Designing a minibinder against a DUF4168 domain-containing protein

The target is a DUF4168 domain-containing protein from a Spirochaetaceae bacterium.

Target sequence: MKKLLIAMCAIALTAGMGFAQDMFPGEAPAQIEVGDTELMQFVDALREVEKVQVATQQDMLAVLDDQGISTERFNELYQAEHSPEFELDQPLSAEEENRYRVAEQELQAIQQEAQVQMSQAVEDEGIGVERFNEIYVALTQDPELQQRVQQLIN

Starting binder: SSEEFFELFNELMEAVKEGDYDKIAETADKALEIYEKLEDKEEIENNFFYYNMILFFRLFRLIRILYR

This is the structural model for those sequences.
């Protein structure tokens, strides 16, 4: 059970209209009209979003490392905070609780900034977040559109 | 199985620490394949941390497809 919860903890923006929330392909329009210029803007934005995501995960891992909290222990402490019936494997000292609080606050800040950075990167390429998500969904469902993009970038 | 998913997720985090984009994309693709075939996704979807990561796995998969 506890090993199944050993994953890097990230705070989800489940209620927000964030970049990641619009990736439910079954509920978006299947067909769109999009020109080559807009597809190239999408590809450039996609590459910047990828860079932001990797850097964000690296920053989160570095925060845990700086506080001396393993990913497994952080998940355990986070789960104990949000599930009153959850029992810790090891007692929580005041010192570890302080390190956990610092880490949690910094992870929340990193996550919020990442959403801003991804949205800004998409808008800087000129296509807007809503249009980016439409093209993203269409590409996941349309092999001919995928081939068009492959031809444009290769 | 969900156990395979969590093992691949840990492998993904190691690739992230190294900045190995090829390994990140490869591991995310494998994890997403397992996730898509799970009959009971509640453990992952009810833990919003893992669910947000699934969205990023789809992004990494798309990039890999487009740059083939």
């Amino acid at each position: 059970m506890k090993k199944l919860l050993i994953a890097m903890c990230a705070i989800a923006l489940t209620a927000g209209m964030g970049f990641a929330q619009d990736m439910f392909p079954g509920e978006a329009p299947a067909q769109i009209e999009v020109g080559d210029t807009e597809l190239m803007q999408f590809v450039d934005a996609l590459r910047e979003v990828e860079k932001v995501q990797v850097a964000t995960q690296q920053d989160m891992l570095a925060v845990l490392d700086d506080q001396g909290i393993s990913t497994e222990r952080f998940n355990e402490l986070y789960q104990a905070e949000h599930s009153p019936e959850f029992e810790l494997d090891q007692p929580l000292s005041a010192e570890e609780e302080n390190r956990y609080r610092v880490a949690e606050q910094e992870l929340q800040a990193i996550q919020q900034e990442a959403q801003v950075q991804m949205s800004q990167a998409v808008e800087d390429e000129g296509i807007g977040v809503e249009r980016f998500n439409e093209i993203y969904v269409a590409l996941t469902q349309d092999p001919e559109l995928q081939q068009r993009v492959q031809q444009l970038i290769n | 199985s969900s156990e395979e998913f969590f093992e691949l997720f840990n492998e993904l985090m190691e690739a992230v620490k190294e900045g190995d984009y090829d390994k990140i994309a490869e591991t995310a693709d494998k994890a997403l394949e397992i996730y898509e075939k799970l009959e009971d996704k509640e453990e992952i979807e009810n833990n919003f941390f893992y669910y947000n990561m699934i969205l990023f796995f789809r992004l990494f998969r798309l990039i890999r497809i487009l740059y083939r």

Nothing described here was measured at the bench: the structures and the effects on binding are all computed predictions.

1. The starting binder was the first working design, and the first candidate carried two changes on its helix 4, L59T and L62F. It was predicted to bind more weakly, so the working design stayed as it was. L59 had rested against the target's L46, V49 and E50, while its backbone hydrogen-bonded to Y136; L62 had lain against Y136 and L139. The model placed neither new side chain with confidence. Threonine is smaller and more polar than leucine, which may have cost greasy contact at 59, but the two changes cannot be separated.

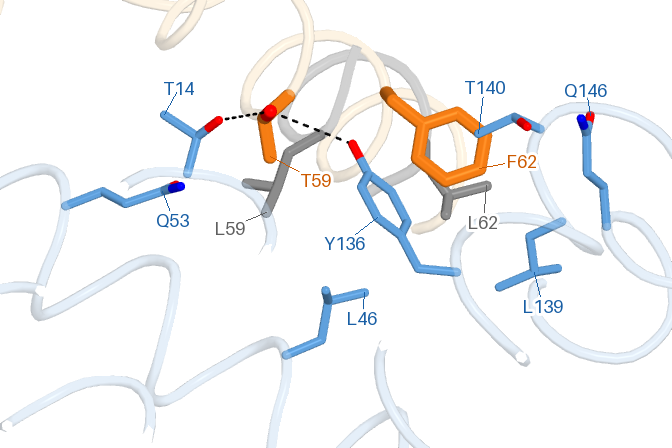
Close-up of L59T and L62F, with the old side chains gray, the new ones orange and target residues, including L46, Q53, Y136 and L139, blue. Only one of the repeated predictions is pictured each time, with dashes for its possible hydrogen bonds; the text follows the consensus of the predictions, so the two can differ.

2. The next candidate had one change, L55M, also on helix 4. It ranked about level with the working design, which was kept. L55 had touched the target's A20, and M55 held no lasting contact of its own. Nearby, the binder's F49 now met F74 and its L59 met Q53. Leucine and methionine are both greasy and similar in size, which may be why so little changed.

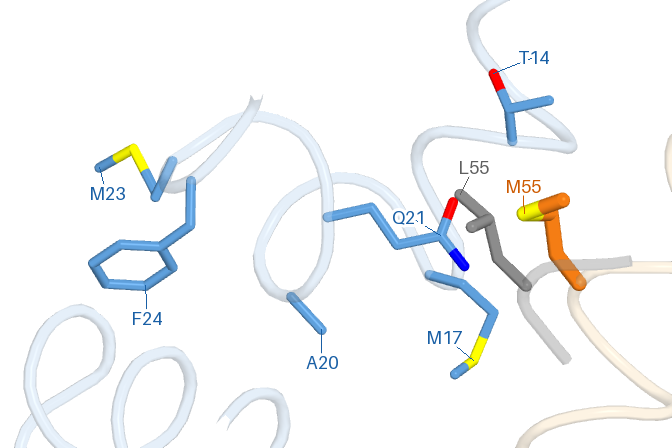
Close-up of L55M beside target residues including A20, M17 and F24.

3. Here the changes were F6Y on helix 1 and L66F on helix 4. Predicted affinity was lower, and the working design was retained. F6 had made no steady contact with the target, whereas L66 had sat among L139, Q146 and V149. Neither new side chain was placed reliably. One inference is that the larger phenylalanine fitted poorly where leucine had been, though F6Y may have contributed.

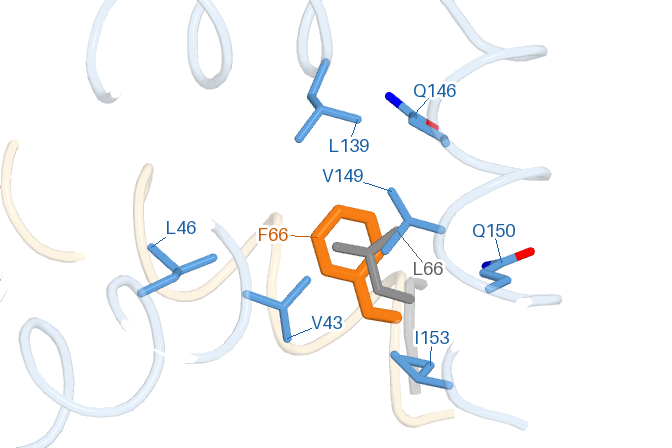
Close-up of L66F with target residues including L139, Q146 and V149.

4. This candidate combined Y21E on helix 2 with L66Y on helix 4. The model made it far less likely to bind, and the working design did not move. Y21 had lain against the target's E50 and V54. A glutamate there would bring negative charge towards E50, a likely source of repulsion. L66Y put a bulky, more polar ring in leucine's place. Neither new pose was confident, so the blame cannot be divided.

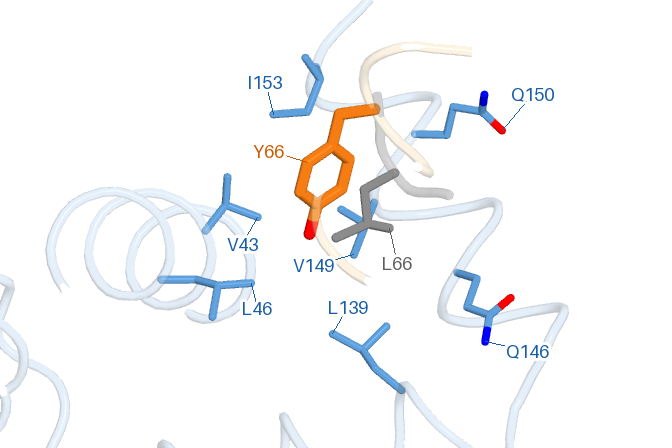
Close-up of L66Y with target residues including L139, Q146 and V149.

5. I63V and Y67P came next, both on helix 4. Together they were computed to be strongly unfavorable, and the working design was kept. I63 had touched the target's L46 and E50; Y67 had rested on R47 and I153 and hydrogen-bonded to R47. Proline has no aromatic ring and cannot make that side-chain hydrogen bond, a plausible part of the loss. Valine is only slightly smaller than isoleucine, but its share is unknown, as neither new residue was confidently placed.

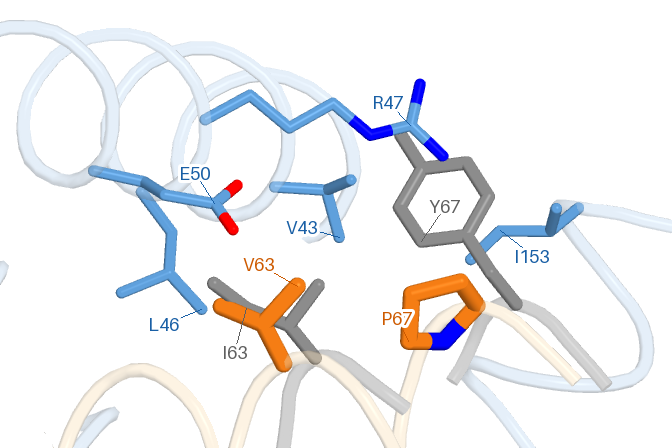
Close-up of I63V and Y67P with target residues including L46, R47, E50 and I153.

6. Three changes arrived together: K17N on helix 1, then F49V and L55I on helix 4. The candidate ranked lower than the working design, which stood. N17 still touched the target's L61, and I55 still touched A20. V49 made only slight contact with A12 and Y78, where F49 had held nothing steady. V16, unchanged itself, lost its contact with L61. Asparagine also gave up lysine's positive charge, but these contacts do not show which change did the harm.

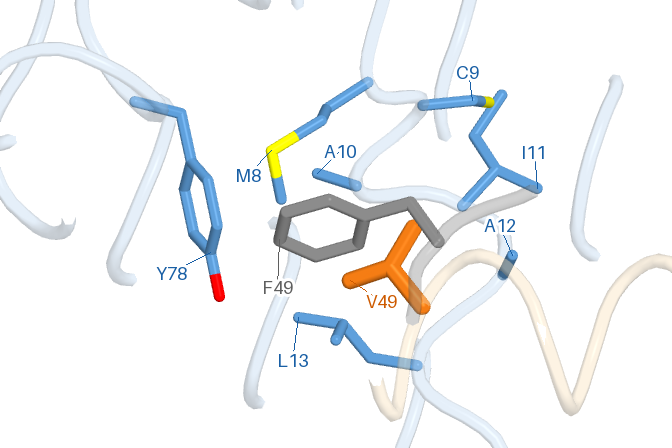
Close-up of F49V with target residues including A12 and Y78.

7. F48L, Y51W and Y67M, all on helix 4, made up the next candidate. It was predicted to bind more weakly, leaving the working design in place. L48 kept the target's Y78 but exchanged I11 for Q111. W51 gained contact with A7, where Y51 had held nothing steady. M67 still lay against R47 and I153 but lost the hydrogen bond to R47. Losing two aromatic rings and that polar link may have outweighed the tryptophan's new contact.

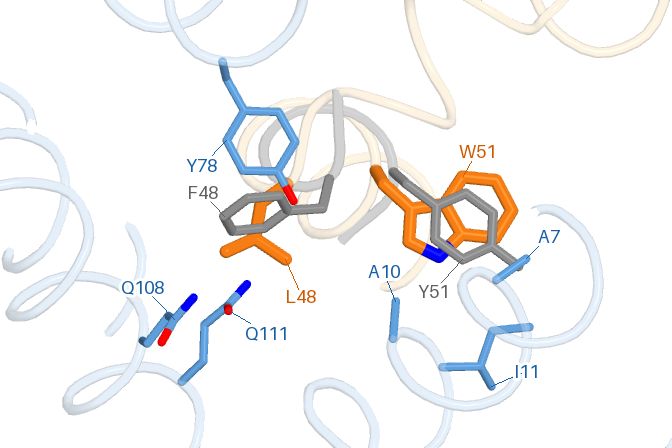
Close-up of F48L and Y51W, with the old binder laid onto the new pose, and target residues including A7, I11, Y78 and Q111.

8. The single change here was L55I on helix 4. On its own it ranked higher and became the new working design. The contacts do not explain why: I55 lost its hold on the target's A20, while the neighboring L59 gained Q53, much as it had with methionine at 55, which brought no gain. The result does suggest that the weakness of the earlier trio containing L55I came from its other changes.

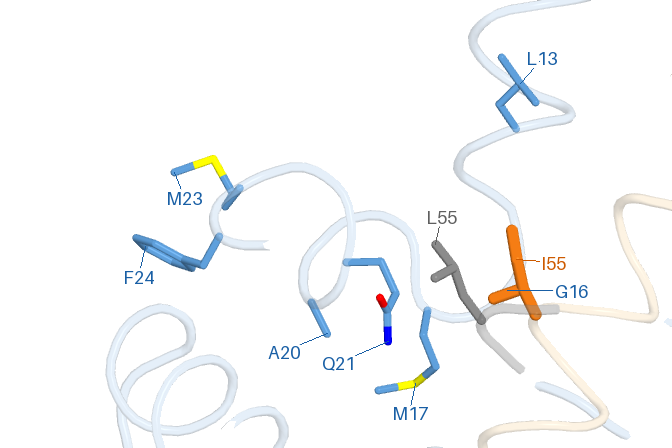
Close-up of L55I with target residues including A20, M17 and F24.

9. With I55 now carried forward, Y51K and L62V were introduced on helix 4. The candidate was predicted to bind far more weakly, and the working design was unchanged. Y51 had been touching the target's L13, and L62 lay against Y136 and L139. Neither replacement had a trustworthy pose. Valine is shorter than leucine and may have filled the space by Y136 and L139 less well, but lysine's part could not be ruled out.

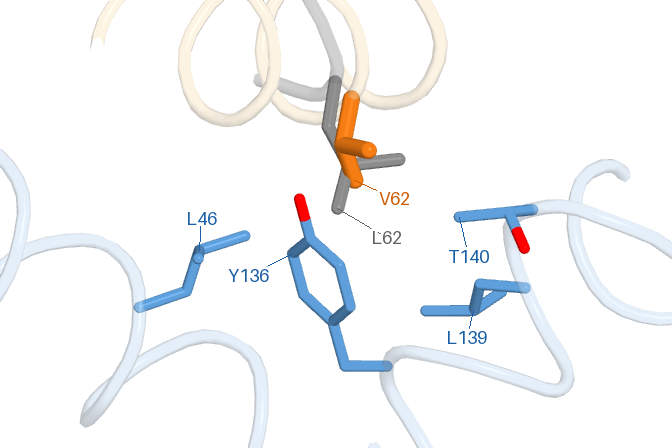
Close-up of L62V with target residues including Y136 and L139.

10. Y51K returned, this time paired with F60Y, again on helix 4. By the model the result was a near tie, so the working design was kept. The binder's K51 only grazed the target's F24. Y60 stayed against E50 and exchanged V54 for Q53. The whole pose shifted: F48 and F49 gained M17, while N47 and F48 lost contacts with N75 and F74. Gains and losses may have offset each other.

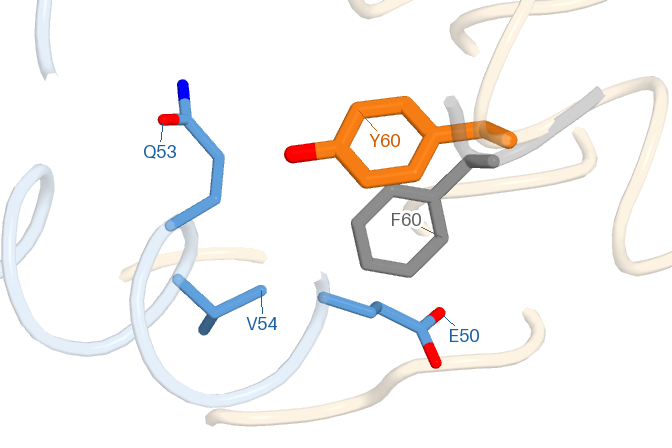
Close-up of F60Y with target residues E50, Q53 and V54.

11. The changes were Y50K and L59W on helix 4, and R68Q at the tail. This candidate ranked lower, and the working design held. K50 formed a salt bridge with the target's E72, as opposite charges can. W59 reached more residues than L59 had, among them A20, V49, F132 and Y136. Q68, like R68, only brushed Q150 and N154. The added contacts do not account for the weaker prediction; tryptophan's bulk may have carried a cost.

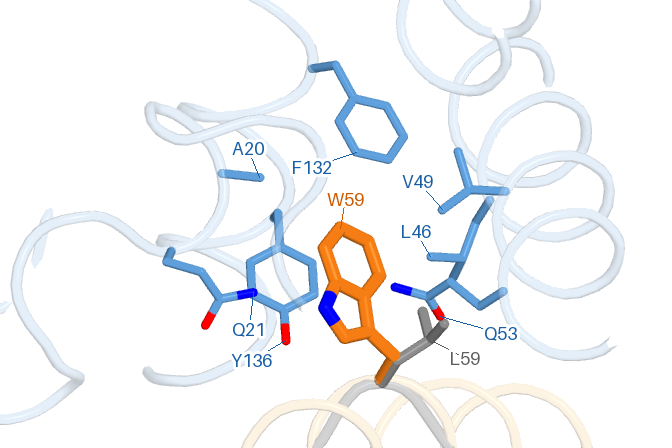
Close-up of L59W with target residues including A20, V49, Q53, F132 and Y136.

12. E11Q on helix 1 and N47S in the loop before helix 4 were tried together. The pair was computed to be favorable and was carried into the working design. Position 11 made no steady contact before or after. N47 had hydrogen-bonded to the target's N75; S47 merely lay against it. Elsewhere, E43 gained a backbone hydrogen bond to Q79, and Y50 touched N75. The smaller serine may have allowed that rearrangement, though E11Q was not tested apart.

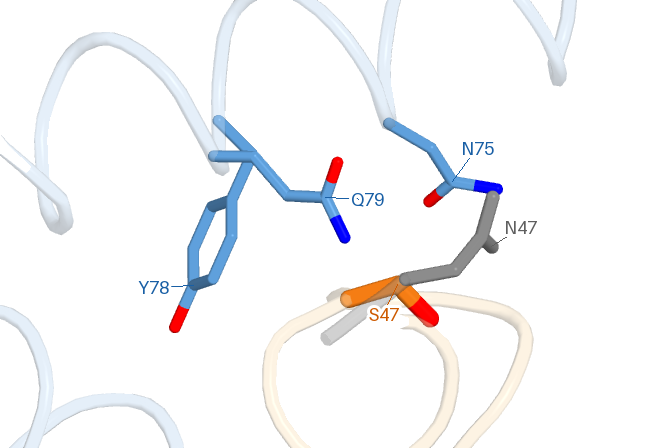
Close-up of N47S with target residues N75, Y78 and Q79.

13. R68Q was now tested alone, on the binder's last residue. Predicted affinity was lower, and the working design stayed put. R68 had only brushed the target's Q150 and N154, and Q68 kept just the Q150 touch. Contacts farther away also disappeared, including E43's bond to Q79 and S47's contact with N75. Glutamine lacks arginine's positive charge, but such slight contacts leave the reason open.

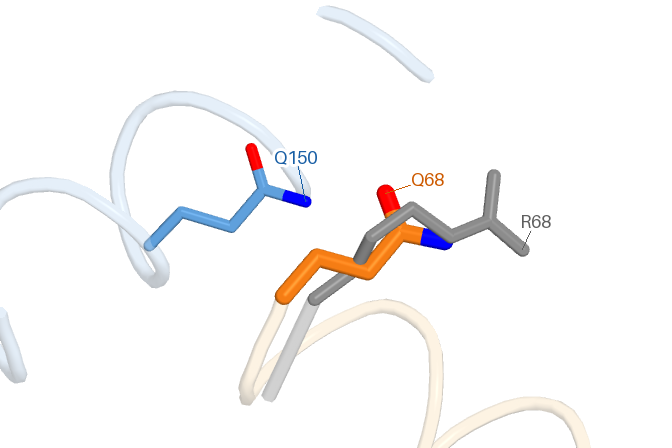
Close-up of R68Q beside the target's Q150.

14. V16M on helix 1 and Y67V on helix 4 followed. The candidate was far less likely to bind, by the model, and was set aside. M16 kept its backbone hydrogen bond to the target's Q58 but lost side-chain contact with Q58 and L61. V67 just grazed R47 and I153, and let go of V43 and the hydrogen bond to R47. Valine's small, ringless side chain probably covered this patch poorly, although V16M may share the blame.

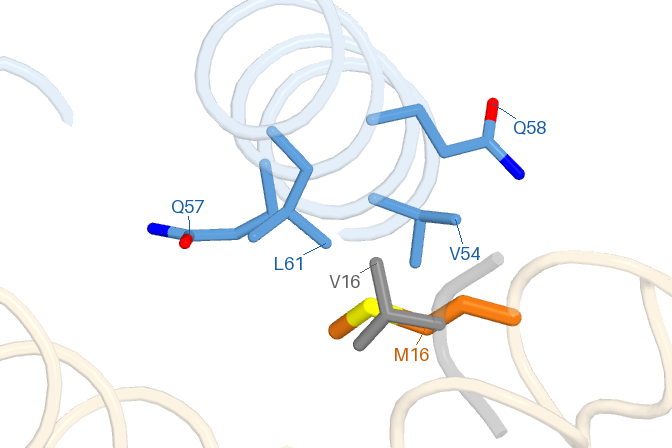
Close-up of V16M with target residues Q57, Q58, V54 and L61.

15. Next came K17I on helix 1, with N52A and I65L on helix 4. The model rated the trio much weaker, and the working design was kept. I17 still touched the target's L61, and L65 kept both its contact with Q146 and its backbone hydrogen bond to Q150. A52 lost slight contacts with T14 and Q111, and L66 lost Q146. Two polar side chains had become greasy, which may have hurt, but contacts this similar explain little of so large a drop.

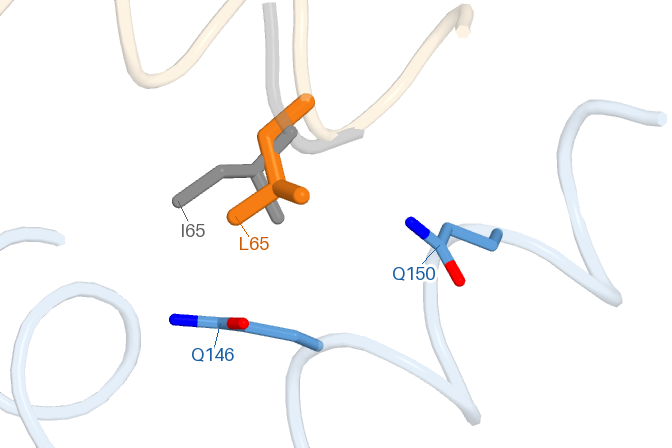
Close-up of I65L with target residues Q146 and Q150.

16. M13Y on helix 1 was combined with I24M and A28G on helix 2. This candidate ranked higher and became the working design. Y13 kept the target's L61, added T71 and hydrogen-bonded to D65, while K17 formed a salt bridge with D65. In exchange, M24 only skimmed V54, and Y21 lost E50 and V54. Tyrosine offers both a ring and a polar group, a reasonable match for this mixed patch, but the three changes were never separated.

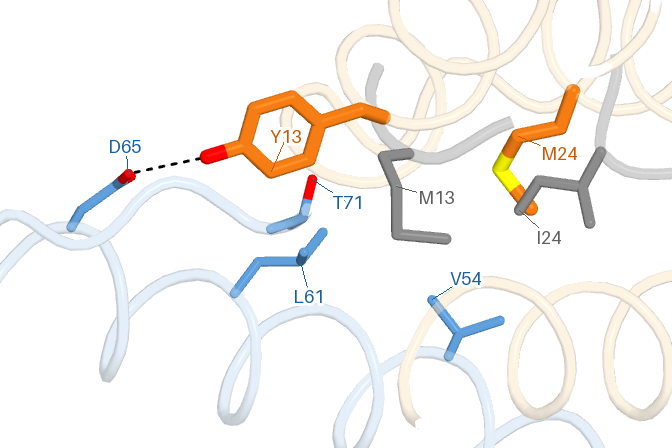
Close-up of M13Y and I24M with target residues V54, L61, D65 and T71.

17. The changes were F9L on helix 1, with F48Y and F60R on helix 4. Predicted binding was essentially unchanged, so the working design remained. L9 lost the target's T71. Y48 kept M60, F74, Y78 and L107 but not Q111. R60 replaced a greasy contact with E50 by a salt bridge, as its charge allows. Y13's hydrogen bond to D65 disappeared, which may have helped cancel that gain.

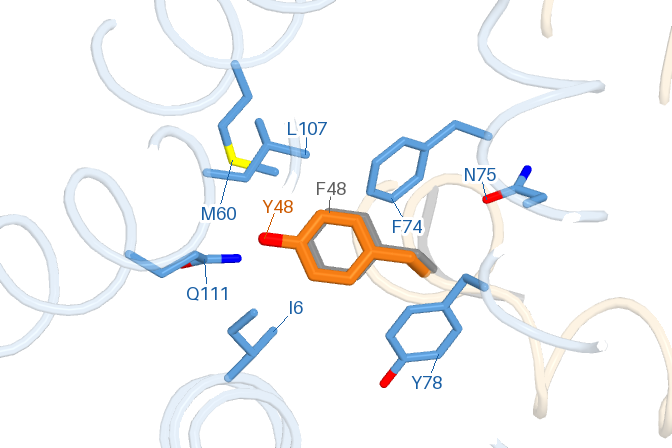
Close-up of F48Y with target residues including M60, F74, Y78, L107 and Q111.

18. F57M and Y67F, both on helix 4, formed this candidate. It was predicted to bind more tightly and became the working design. Position 57 had no steady target contact before or after. F67 stayed against the target's V43, R47 and I153, giving up only the hydrogen bond to R47. Keeping the ring while shedding a polar group may suit this largely greasy patch, though F57M could have contributed.

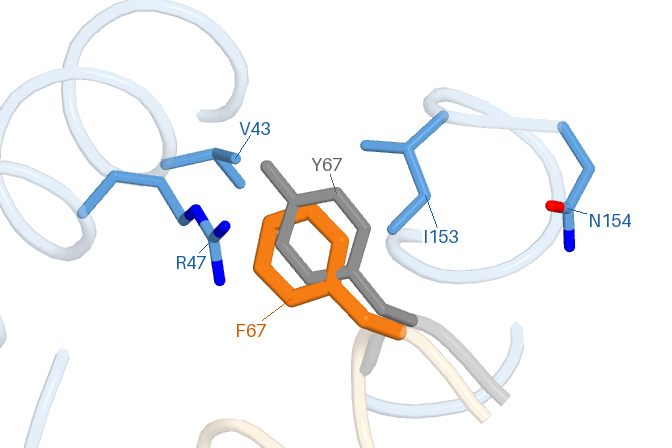
Close-up of Y67F with target residues V43, R47, I153 and N154.

That last working design was the best of the series, ranking far above the starting binder by prediction. It carries E11Q, M13Y, I24M, A28G, N47S, L55I, F57M and Y67F.

Final binder: SSEEFFELFNQLYEAVKEGDYDKMAETGDKALEIYEKLEDKEEIENSFFYYNMIIFMRLFRLIRILFR

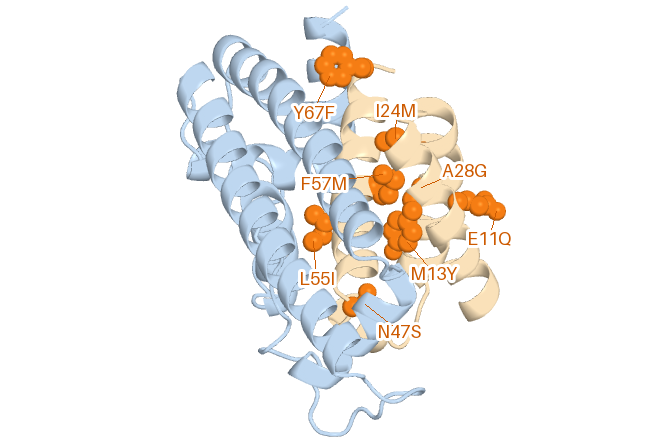
The whole final complex, with the target pale blue, the binder pale orange and the side chains that differ from the start shown as orange spheres.

What, then, does this target seem to want? The predictions favor a mostly greasy helix 4. In the final model, F48 and F49 fill the region around M60, F74 and L107, while L59, L62, I63, I65 and L66 run along towards Q146 and V149. Leucine looks the safest choice at 59, 62 and 66: every replacement tried there sat in a weaker candidate, though always with company. Position 67 appears to want an aromatic ring, since phenylalanine came with a gain and methionine, valine and proline with losses, again in combinations. On helix 1, tyrosine at 13 and lysine at 17 suit the patch around L61 and D65, where a ring, a polar group and a positive charge all find partners. Two lessons rest on single changes: isoleucine is favored at 55, and arginine at 68 is better kept, even though contacts explain neither. Position 60 seems tolerant. The things to avoid, by these predictions, are negative charge near E50, trimmed or oversized side chains in the leucine positions, and the assumption that more contacts mean tighter binding.